User: Here is the target, a protein with a cro/C1-type helix-turn-helix domain: MTGPELKQLRNDLSDALERKLTAADMAKLCGLPEQGGGDTIRRWEVSGPTPSATKVLRVLAMASERYPILEKFDIFDRHDVREEDRPAKRAAFRQQMRDEARRRLG
And here is the starting binder, a 113-residue nanobody: QVQLQESGGGLVQPGGSLRLSCAASGTSLFLLFMGWYRQAPGKERELVASIMSDGSTAYAESVEGRFTISRDNVKNTLYLQMNSLKPEDTAMYYCRDKVLDSWGQGTQVTVSS

Here is the predicted structure of the unmutated complex.
Amino acid sequence: MTGPELKQLRNDLSDALERKLTAADMAKLCGLPEQGGGDTIRRWEVSGPTPSATKVLRVLAMASERYPILEKFDIFDRHDVREEDRPAKRAAFRQQMRDEARRRLG
Amino acid sequence: QVQLQESGGGLVQPGGSLRLSCAASGTSLFLLFMGWYRQAPGKERELVASIMSDGSTAYAESVEGRFTISRDNVKNTLYLQMNSLKPEDTAMYYCRDKVLDSWGQGTQVTVSS
């Protein structure tokens, strides 16, 4: 993930959550420290996030329908969810990710 | 980064019970789809139980009715209550964040008379 891609992700997550996300908000969602986390996000939006942070950010992108990662990233085991039920479960999962993110941001 | 730490394993007699815990720390803890897996010596890691973001659960047939997965969102902790343990339940047990594809280090469960 490049710095510009992260900046676009912040905009797309802002649309998904129906609120303008600051760098500090993104830091909170990524689990970065309250002190300095926003500065880290701003730095990553220029130079790109670390590989480990990119993994977390791609998961957060699942809250946005602009990134159909859930459809390409199979998180379901066949014992968890039948194939015919997966589209509805992905939609419910996407909505729950939005609700939880909103709750954490306050 | 998400960090997962299992505990509660040990040696137990057949018919006994154990409760495994998985303490989670880091980002995005309870947006998550969680599972317990186990790996017996010489075998592949297999799904034992999972809990989805909506609270629905699924179990491997071999443990259904004996094991219960649960989650405490306040404590950021995943549990596996294991009852009526059998020697074939002997394995290393791992918790996994299925969304982040993150694994704990594992806790050993040994069921032996």
């Amino acid at each position: 993930m490049t710095g510009p891609e992260l900046k676009q992700l912040r905009n797309d997550l802002s649309d998904a959550l129906e609120r303008k996300l600051t760098a500090a908000d993104m830091a909170k969602l990524c689990g970065l420290p309250e002190q300095g986390g926003g500065d880290t996000i701003r730095r990553w939006e220029v130079s790109g996030p670390t590989p480990s942070a990119t993994k977390v950010l791609r998961v957060l992108a699942m809250a946005s329908e602009r990134y159909p990662i859930l459809e390409k990233f199979d998180i379901f085991d066949r014992h968890d969810v039948r194939e015919e039920d997966r589209p509805a479960k992905r939609a419910a999962f996407r909505q729950q990710m939005r609700d939880e993110a909103r709750r954490r941001l306050g | 980064q998400v960090q997962l730490q299992e505990s509660g394993g040990g040696l137990v007699q057949p018919g006994g019970s154990l409760r495994l815990s998985c303490a989670a720390s880091g980002t995005s803890l309870f947006l998550l789809f969680m599972g317990w897996y186990r790996q017996a010596p010489g075998k592949e890691r297999e799904l034992v139980a999972s809990i989805m973001s909506d609270g629905s659960t699924a179990y491997a047939e071999s443990v259904e009715g004996r094991f219960t997965i649960s989650r405490d969102n306040v404590k950021n902790t995943l549990y596996l209550q294991m009852n009526s343990l059998k020697p074939e339940d002997t394995a290393m047990y791992y918790c996994r964040d299925k969304v982040l594809d993150s694994w704990g280090q594992g806790t050993q469960v040994t069921v032996s008379s």
Which part of the target is the binder meant to cover?

Model: A mostly greasy surface between helices, edged by charge. The helices supply L29, C30, K55, V56, V59, L60, M62, K89, A92, F93, Q96, M97, E100, A101 and R104; loops add G31 and the stretch from F73 to H79. Nobody has measured binding here: structures and outcomes alike come from a structure prediction model. Residues are numbered sequentially along each chain. The "parent" is the best design so far, and at first that is the starting binder.

User: Step 1 makes three substitutions: F to N at position 33 in CDR1, and K to L at 98 and D to E at 101 in CDR3. Is this variant predicted to bind the target more tightly than the parent?

Model: The parent has no reliable placement on the target, so no contacts can be assigned to the old residues. The answer is no; predicted binding is weaker. The variant isn't reliably placed either, so the contacts can't say why. The parent stays as it was.

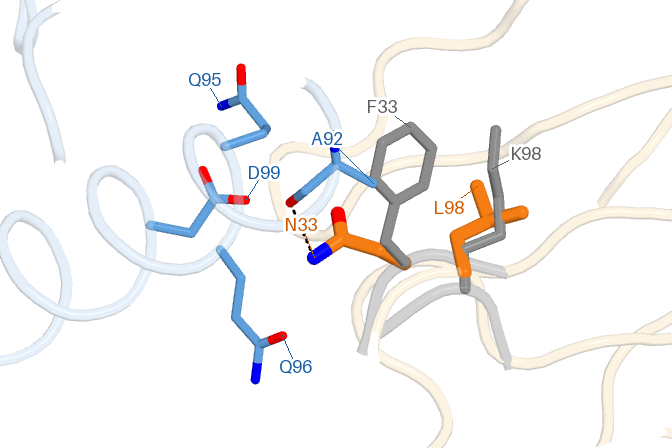
Binder substitutions F33N and K98L near target residues A92, Q95, Q96 and D99, with the old side chains gray, the new ones orange and the target's residues blue. Dashes in these pictures mark polar contacts in a single prediction; the discussion ignores those that don't recur across predictions.

User: Step 2 puts S for L at position 29 in CDR1 and L for V at 99 in CDR3. Is that predicted to outperform the parent?

Model: The old residues again have no dependable contacts to describe. Yes, the pair is predicted to outperform the parent. L99 now packs against the target's V59, M62, I75 and F93, while the backbone of S29 hydrogen-bonds to R104. Leucine is a larger greasy side chain than valine, which probably suits that nonpolar pocket, though the two changes aren't separated. Both carry forward.

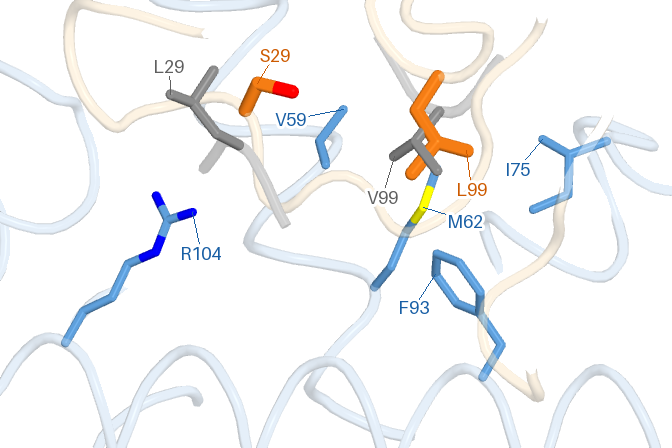
Binder substitutions V99L and L29S with target residues V59, M62, I75, F93 and R104.

User: Step 3 is F to W at position 30 in CDR1. If I introduce it, does predicted binding go down?

Model: In the parent, F30 lies against the target's L60, M97, E100, A101 and R104. No, predicted binding goes up. W30 keeps most of that surface, trading M97 for L29, and the binder's F33 now reaches F73. The S29 backbone bond to R104 and a contact between S53 and Q96 disappear. Tryptophan's larger aromatic surface may outweigh those losses. W30 joins the parent.

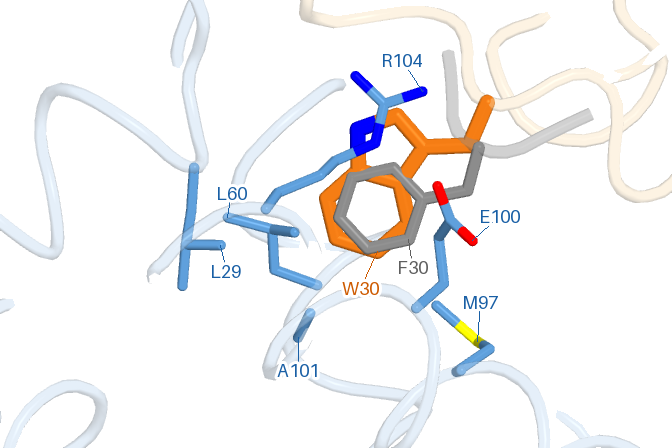
Binder substitution F30W with target residues L29, L60, M97, E100, A101 and R104.

User: Step 4 pairs T to I at position 27 in CDR1 with L to G at 100 in CDR3. Is the variant predicted to be a stronger binder than the parent, or a weaker one?

Model: T27 has no lasting contact with the target; L100 packs on its V56 and V59. The variant is predicted to be a much weaker binder, and its placement is no longer reliable. Glycine has no side chain to cover those valines, which may contribute, but T27I came along too. Neither is kept.

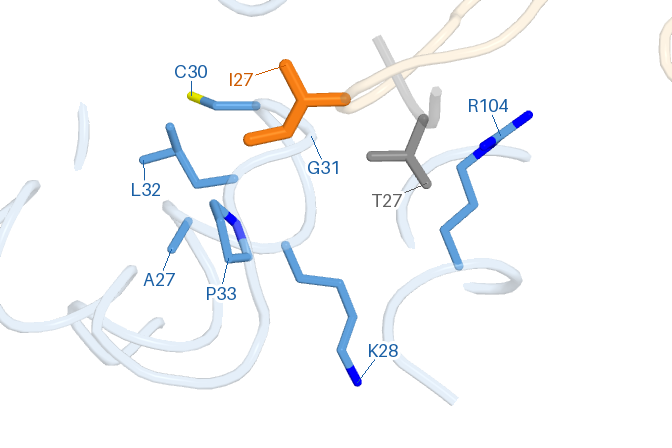
Binder substitution T27I, laid onto the earlier design's pose, with target residues A27, K28, C30, G31, L32, P33 and R104.

User: Step 5 is S to E at position 53 in CDR2. Is it predicted to bind more tightly than the parent?

Model: S53 packs on the target's F93 and hydrogen-bonds to Q96. No; binding is predicted to be far weaker, and the model loses its confidence in the pose. A likely reason is that glutamate brings a negative charge up against the nonpolar ring of F93. S53 stays.

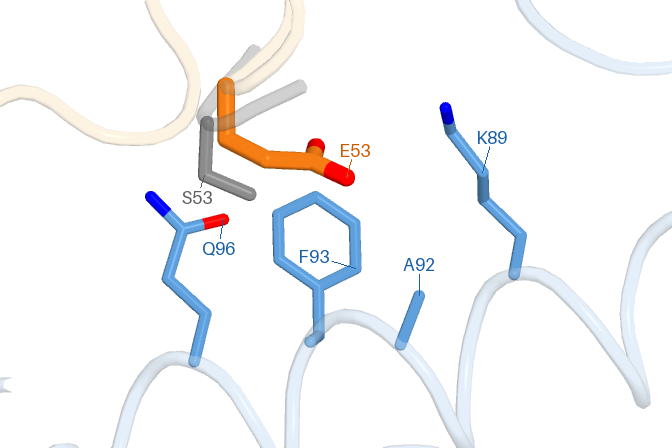
Binder substitution S53E with target residues K89, A92, F93 and Q96.

User: Step 6 combines W to F at position 30, L to P at 32 and K to I at 98. Is it predicted to outperform the parent?

Model: W30 covers the target's L29, L60, E100, A101 and R104, L32 packs on F93 and M97, and K98 makes only slight contact with F73. No, the variant is predicted to underperform badly, with no trustworthy pose. Proline restricts the backbone and could disturb CDR1, but three changes arrived together and the blame can't be divided. The parent is unchanged.

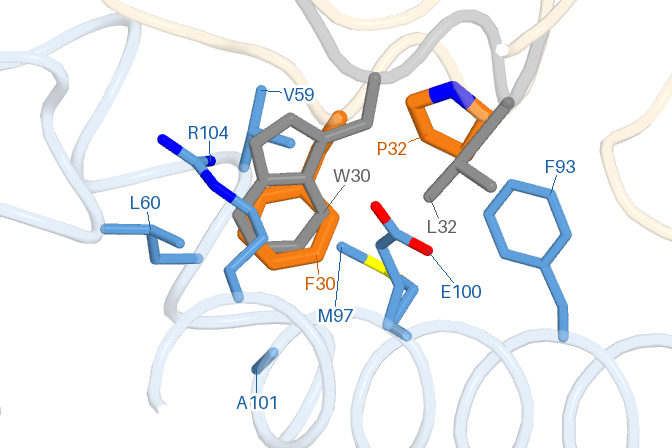
Binder substitutions W30F and L32P with target residues V59, L60, F93, M97, E100, A101 and R104.

User: Step 7 has T to Y at position 27 and A to E at 58 in CDR2. Does predicted binding go down?

Model: T27 still has no steady partner, while A58 packs on the target's R78 and H79. Yes, predicted binding drops. Y27 gains a contact with the target's G31, but E58 comes close to its D80, and two negative charges there probably repel. Elsewhere, F33 and L99 both let go of F73, and S50 loses its hydrogen bond to H79. The pair isn't separated, and neither change is kept.

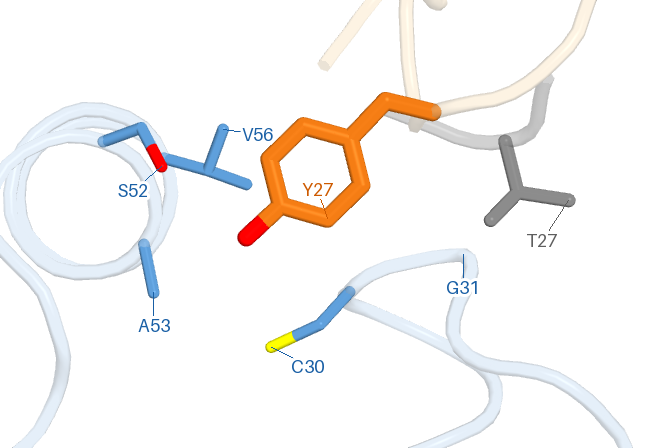
Binder substitution T27Y, with the old binder laid onto the new pose, and target residues C30, G31, S52, A53 and V56.

User: Step 8 is L to Y at position 32. Is it predicted to be stronger than the parent, or weaker?

Model: L32 packs on the target's F93 and M97. The variant is predicted to be much weaker. Yet Y32 keeps both contacts and adds E100, and F33, S53 and L100 each gain one, to F93, Q96 and K55. Against that, W30 lets go of L29 and F33 of F73. Those contacts don't account for so large a drop. L32 stays.

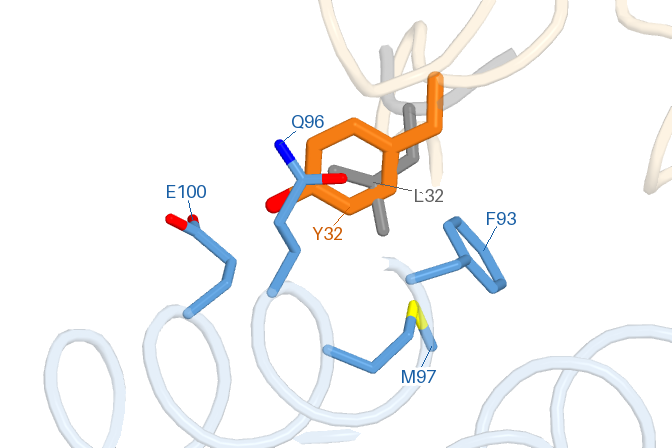
Binder substitution L32Y with target residues F93, Q96, M97 and E100.

User: Step 9 is F to L at position 33. Is this variant predicted to bind more tightly than the parent?

Model: F33 packs on the target's F73 and I75. Yes, it is predicted to bind more tightly. L33 holds I75 but gives up F73, while S50 gains packing on H79. Perhaps the less bulky leucine simply fits better here, though the contacts alone hardly explain the gain. L33 carries forward.

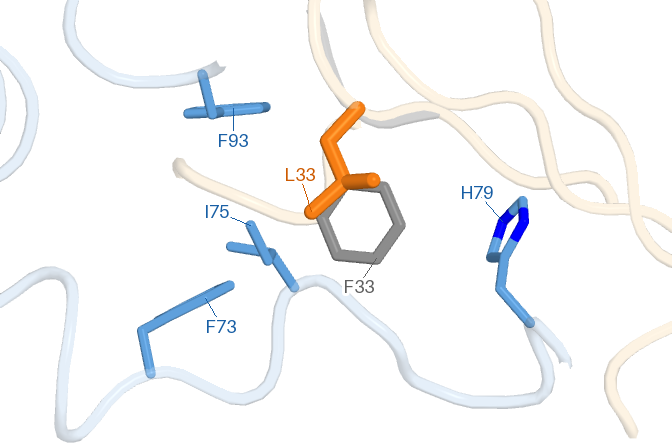
Binder substitution F33L with target residues F73, I75, H79 and F93.

User: Step 10 is K to R at position 98. Is it predicted to outperform the parent?

Model: K98 now forms a salt bridge with the target's D77. No, the variant is predicted to underperform by a wide margin. R98 only grazes F73, and the salt bridge is gone; S50 also loses its packing on H79, and L99 its contact with F73. Arginine carries the same positive charge, so charge alone can't be the reason; its different size and shape may not fit this loop as it stands. K98 stays.

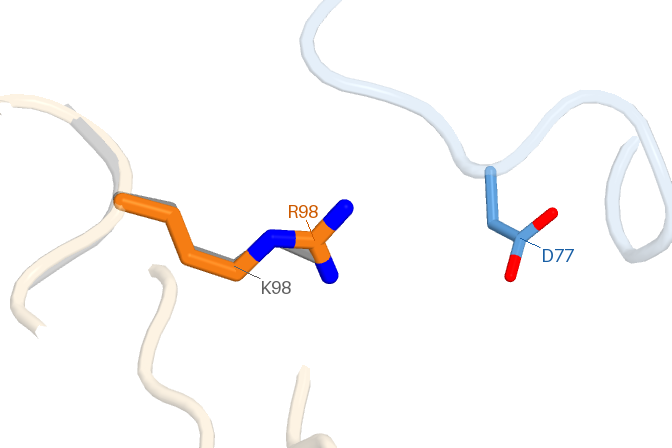
Binder substitution K98R with target residue D77.

User: Step 11 changes S to W at position 29, W to V at 30 and K to S at 98. Does predicted binding go down?

Model: S29 has only a slight touch on the target's R104, W30 covers L29, L60, E100, A101 and R104, and K98 pairs with D77. Yes, predicted binding drops sharply and the pose becomes unreliable. The set removes both the aromatic ring at 30 and a positive charge, either of which could matter, but nothing here tells them apart. The parent is kept.

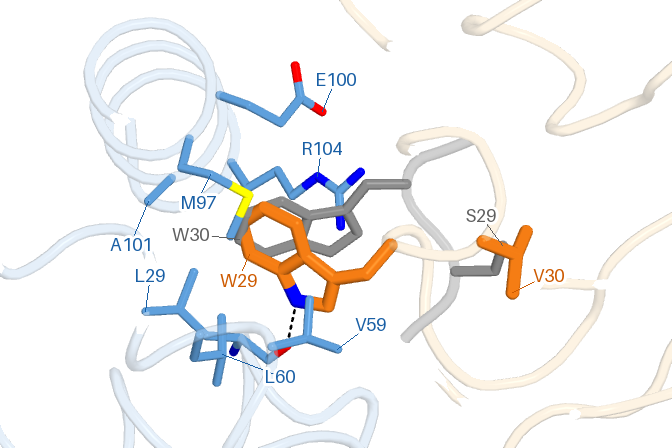
Binder substitutions S29W and W30V with target residues L29, V59, L60, M97, E100, A101 and R104.

User: Step 12 is I to D at position 51 in CDR2. Is it predicted to be stronger than the parent, or weaker?

Model: I51 makes just a marginal contact with the target's H79. Much weaker, according to the prediction. D51 touches nothing steadily, S50 and A58 lose their packing on H79, and K98 loses its salt bridge with D77. Swapping a greasy residue for a charged one probably upsets the loop around it, since the direct contact was so small. I51 stays.

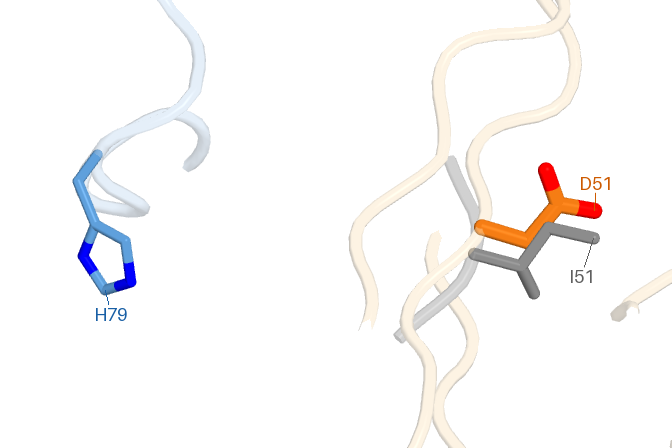
Binder substitution I51D with target residue H79.

User: Step 13 brings W to Q at position 30, S to L at 53 and S to Q at 56. Is it predicted to bind more tightly than the parent?

Model: W30 has its broad contact with the target's L29, L60, E100, A101 and R104; S53 packs on F93 and hydrogen-bonds to Q96; S56 scarcely meets H79. No; binding is predicted to be far weaker, with no dependable pose. This step alone can't show which change is responsible. None is kept.

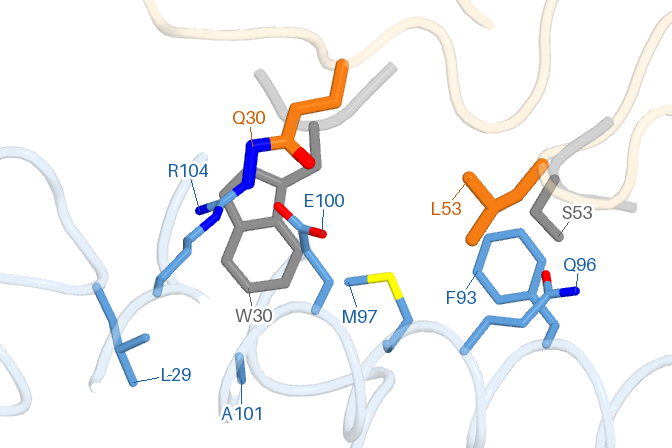
Binder substitutions W30Q and S53L with target residues L29, F93, Q96, M97, E100, A101 and R104.

User: Step 14 tries W to Q at position 30 by itself. Is that predicted to outperform the parent?

Model: The old contacts are the same five: the target's L29, L60, E100, A101 and R104. No, it is predicted to underperform severely, and the pose is lost again. So this change looks damaging without any partner, though that doesn't clear the other two from step 13. Glutamine is polar and has no aromatic ring to spread over this surface, which is the likely reason. W30 stays.

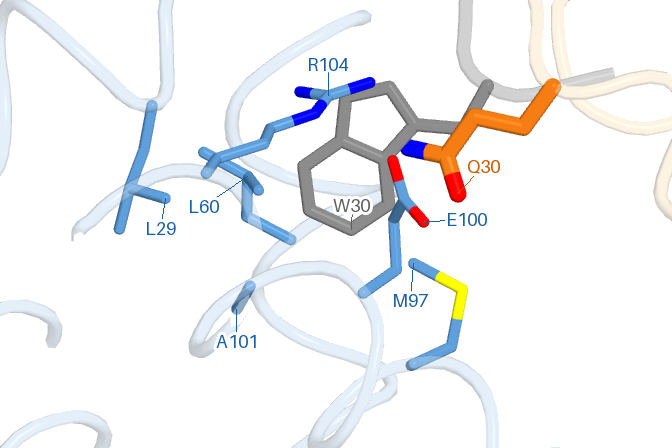
Binder substitution W30Q with target residues L29, L60, M97, E100, A101 and R104.

User: Step 15 takes W to F at position 30, A to K at 58 and L to I at 99. Does predicted binding go down?

Model: W30 sits as before, A58 packs on the target's H79, and L99 fills in against V59, M62, F73 and F93. Yes, predicted binding falls steeply and no reliable pose remains. K58 would put a positive charge near R78, a possible source of repulsion, but the three effects can't be separated. The parent is unchanged.

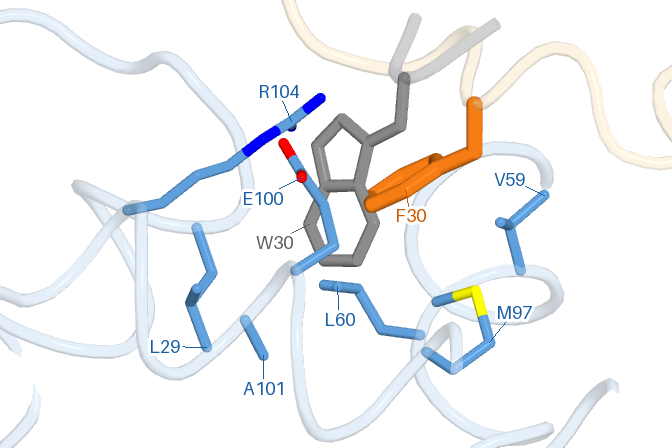
Binder substitution W30F with target residues L29, V59, L60, M97, E100, A101 and R104.

User: Step 16 changes S to R at position 28, S to T at 53 and L to V at 100. Is the variant predicted to be stronger, or weaker?

Model: S28 packs on the target's V56. S53 packs on F93 and hydrogen-bonds to Q96. L100 packs on V56 and V59, and its backbone hydrogen-bonds to K55. The variant is predicted to be a much weaker binder, without a trustworthy pose. R28 would set a large charged side chain beside a valine, which may hurt, but no single change can be blamed. All three are dropped.

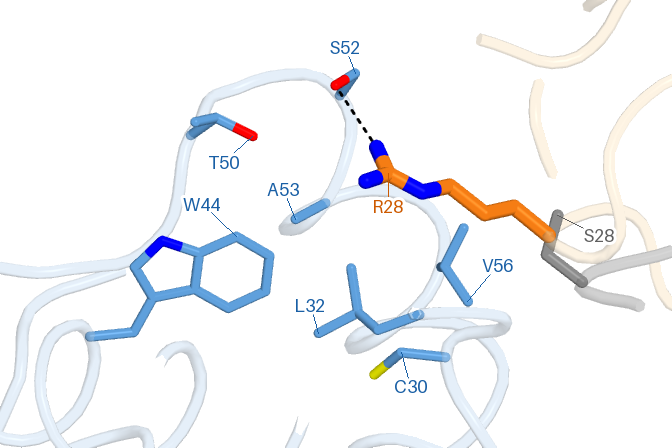
Binder substitution S28R with target residues C30, L32, W44, T50, S52, A53 and V56.

User: Step 17 is M to F at position 52 in CDR2. Is it predicted to bind more tightly than the parent?

Model: M52 packs on the target's F76 and H79. No; binding is predicted to be far weaker. F52 merely brushes I75 and F76, and S50 loses both its hydrogen bond to H79 and its packing there. The rigid ring probably fits this spot less well than methionine's flexible chain. M52 stays.

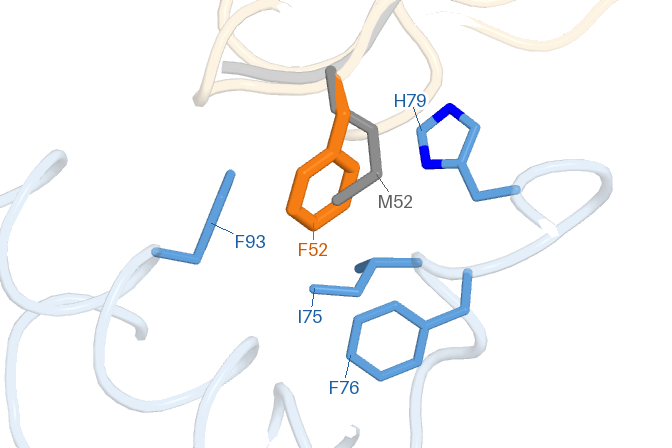
Binder substitution M52F with target residues I75, F76, H79 and F93.

User: Step 18 is S to V at position 56 in CDR2. Is it predicted to outperform the parent?

Model: S56 is only in marginal contact with the target's H79. No, the variant is predicted to underperform. V56 has the same faint contact, but S50 no longer packs on H79. That lost neighbor contact is the only visible clue, and a thin one. S56 stays.

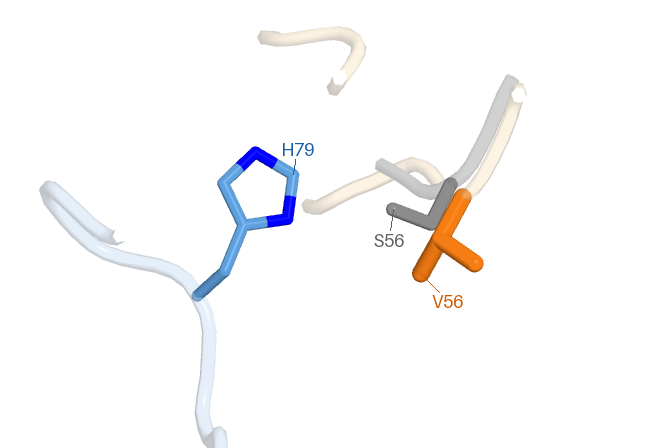
Binder substitution S56V with target residue H79.

User: Step 19 combines S to Y at position 53, T to E at 57 in CDR2 and K to R at 98. If I introduce all three, does predicted binding go down?

Model: S53 packs on the target's F93 and hydrogen-bonds to Q96, T57 barely meets H79, and K98 has its salt bridge with D77. No, predicted binding goes up. Y53 packs on A92, F93 and Q96; its side chain hydrogen-bonds to the backbone of K89, and its own backbone bonds to Q96. R98 hydrogen-bonds to the backbone of D74 and I75 and packs on D77. E57 changes little at H79. L32 gains Q96, and L33 gains F73 and F93. Tyrosine offers both a ring and a polar group, which plausibly suits this mixed patch, but the credit belongs to the set. All three carry forward.

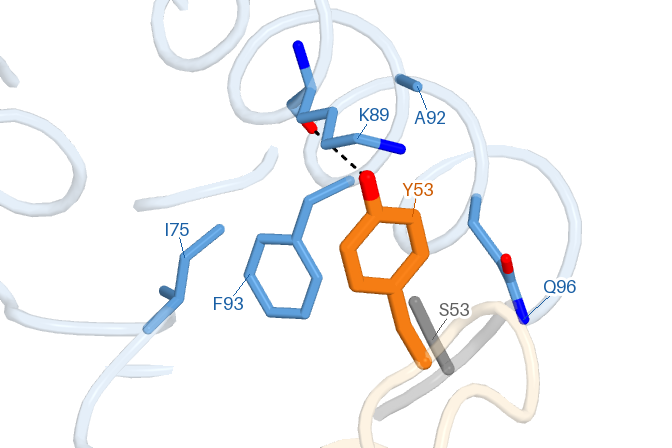
Binder substitution S53Y with target residues I75, K89, A92, F93 and Q96.

User: So which design ends up best?

Model: The one from step 19, predicted to be far better than the starting binder, with a confidently modelled interface. Its sequence: QVQLQESGGGLVQPGGSLRLSCAASGTSSWLLLMGWYRQAPGKERELVASIMYDGSEAYAESVEGRFTISRDNVKNTLYLQMNSLKPEDTAMYYCRDRLLDSWGQGTQVTVSS

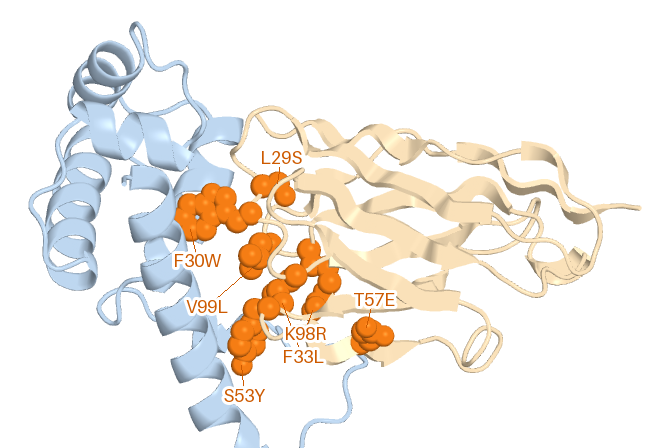
The whole final complex, with the target pale blue, the binder pale orange and the side chains that differ from the start shown as orange spheres.

User: What does this target want from a binder?

Model: The predictions favor greasy side chains at the center and polar or charged ones at the edges. At position 30 they favor a broad aromatic: W beats F, and Q alone is ruinous. Leucine is favored at 32, where Y fares much worse, and at 33, where it beats F. L99 and L100 fill the pocket around the target's V56, V59, M62 and F93; shorter or reshaped replacements there fared badly, but only in company with other changes.

In CDR2, the predictions favor keeping M52, which F can't replace, and S50, whose contacts with the target's H79 often vanish in weaker variants. Y53 looks good for the patch from K89 to Q96, though it was tested only alongside other changes; E at that position is strongly disfavored. D54 adds a salt bridge to K89. A small residue is the safer choice at 58, since E and K both appeared in losing combinations, and D at 51 and V at 56 are best avoided.

Position 98 seems to suit a positive charge near the target's D77, but the choice depends on context: R fares badly alone in one parent and appears in the winning set of step 19. So the safest reading is to protect the greasy core, match charges at the rim, and retest a substitution when its neighbors change.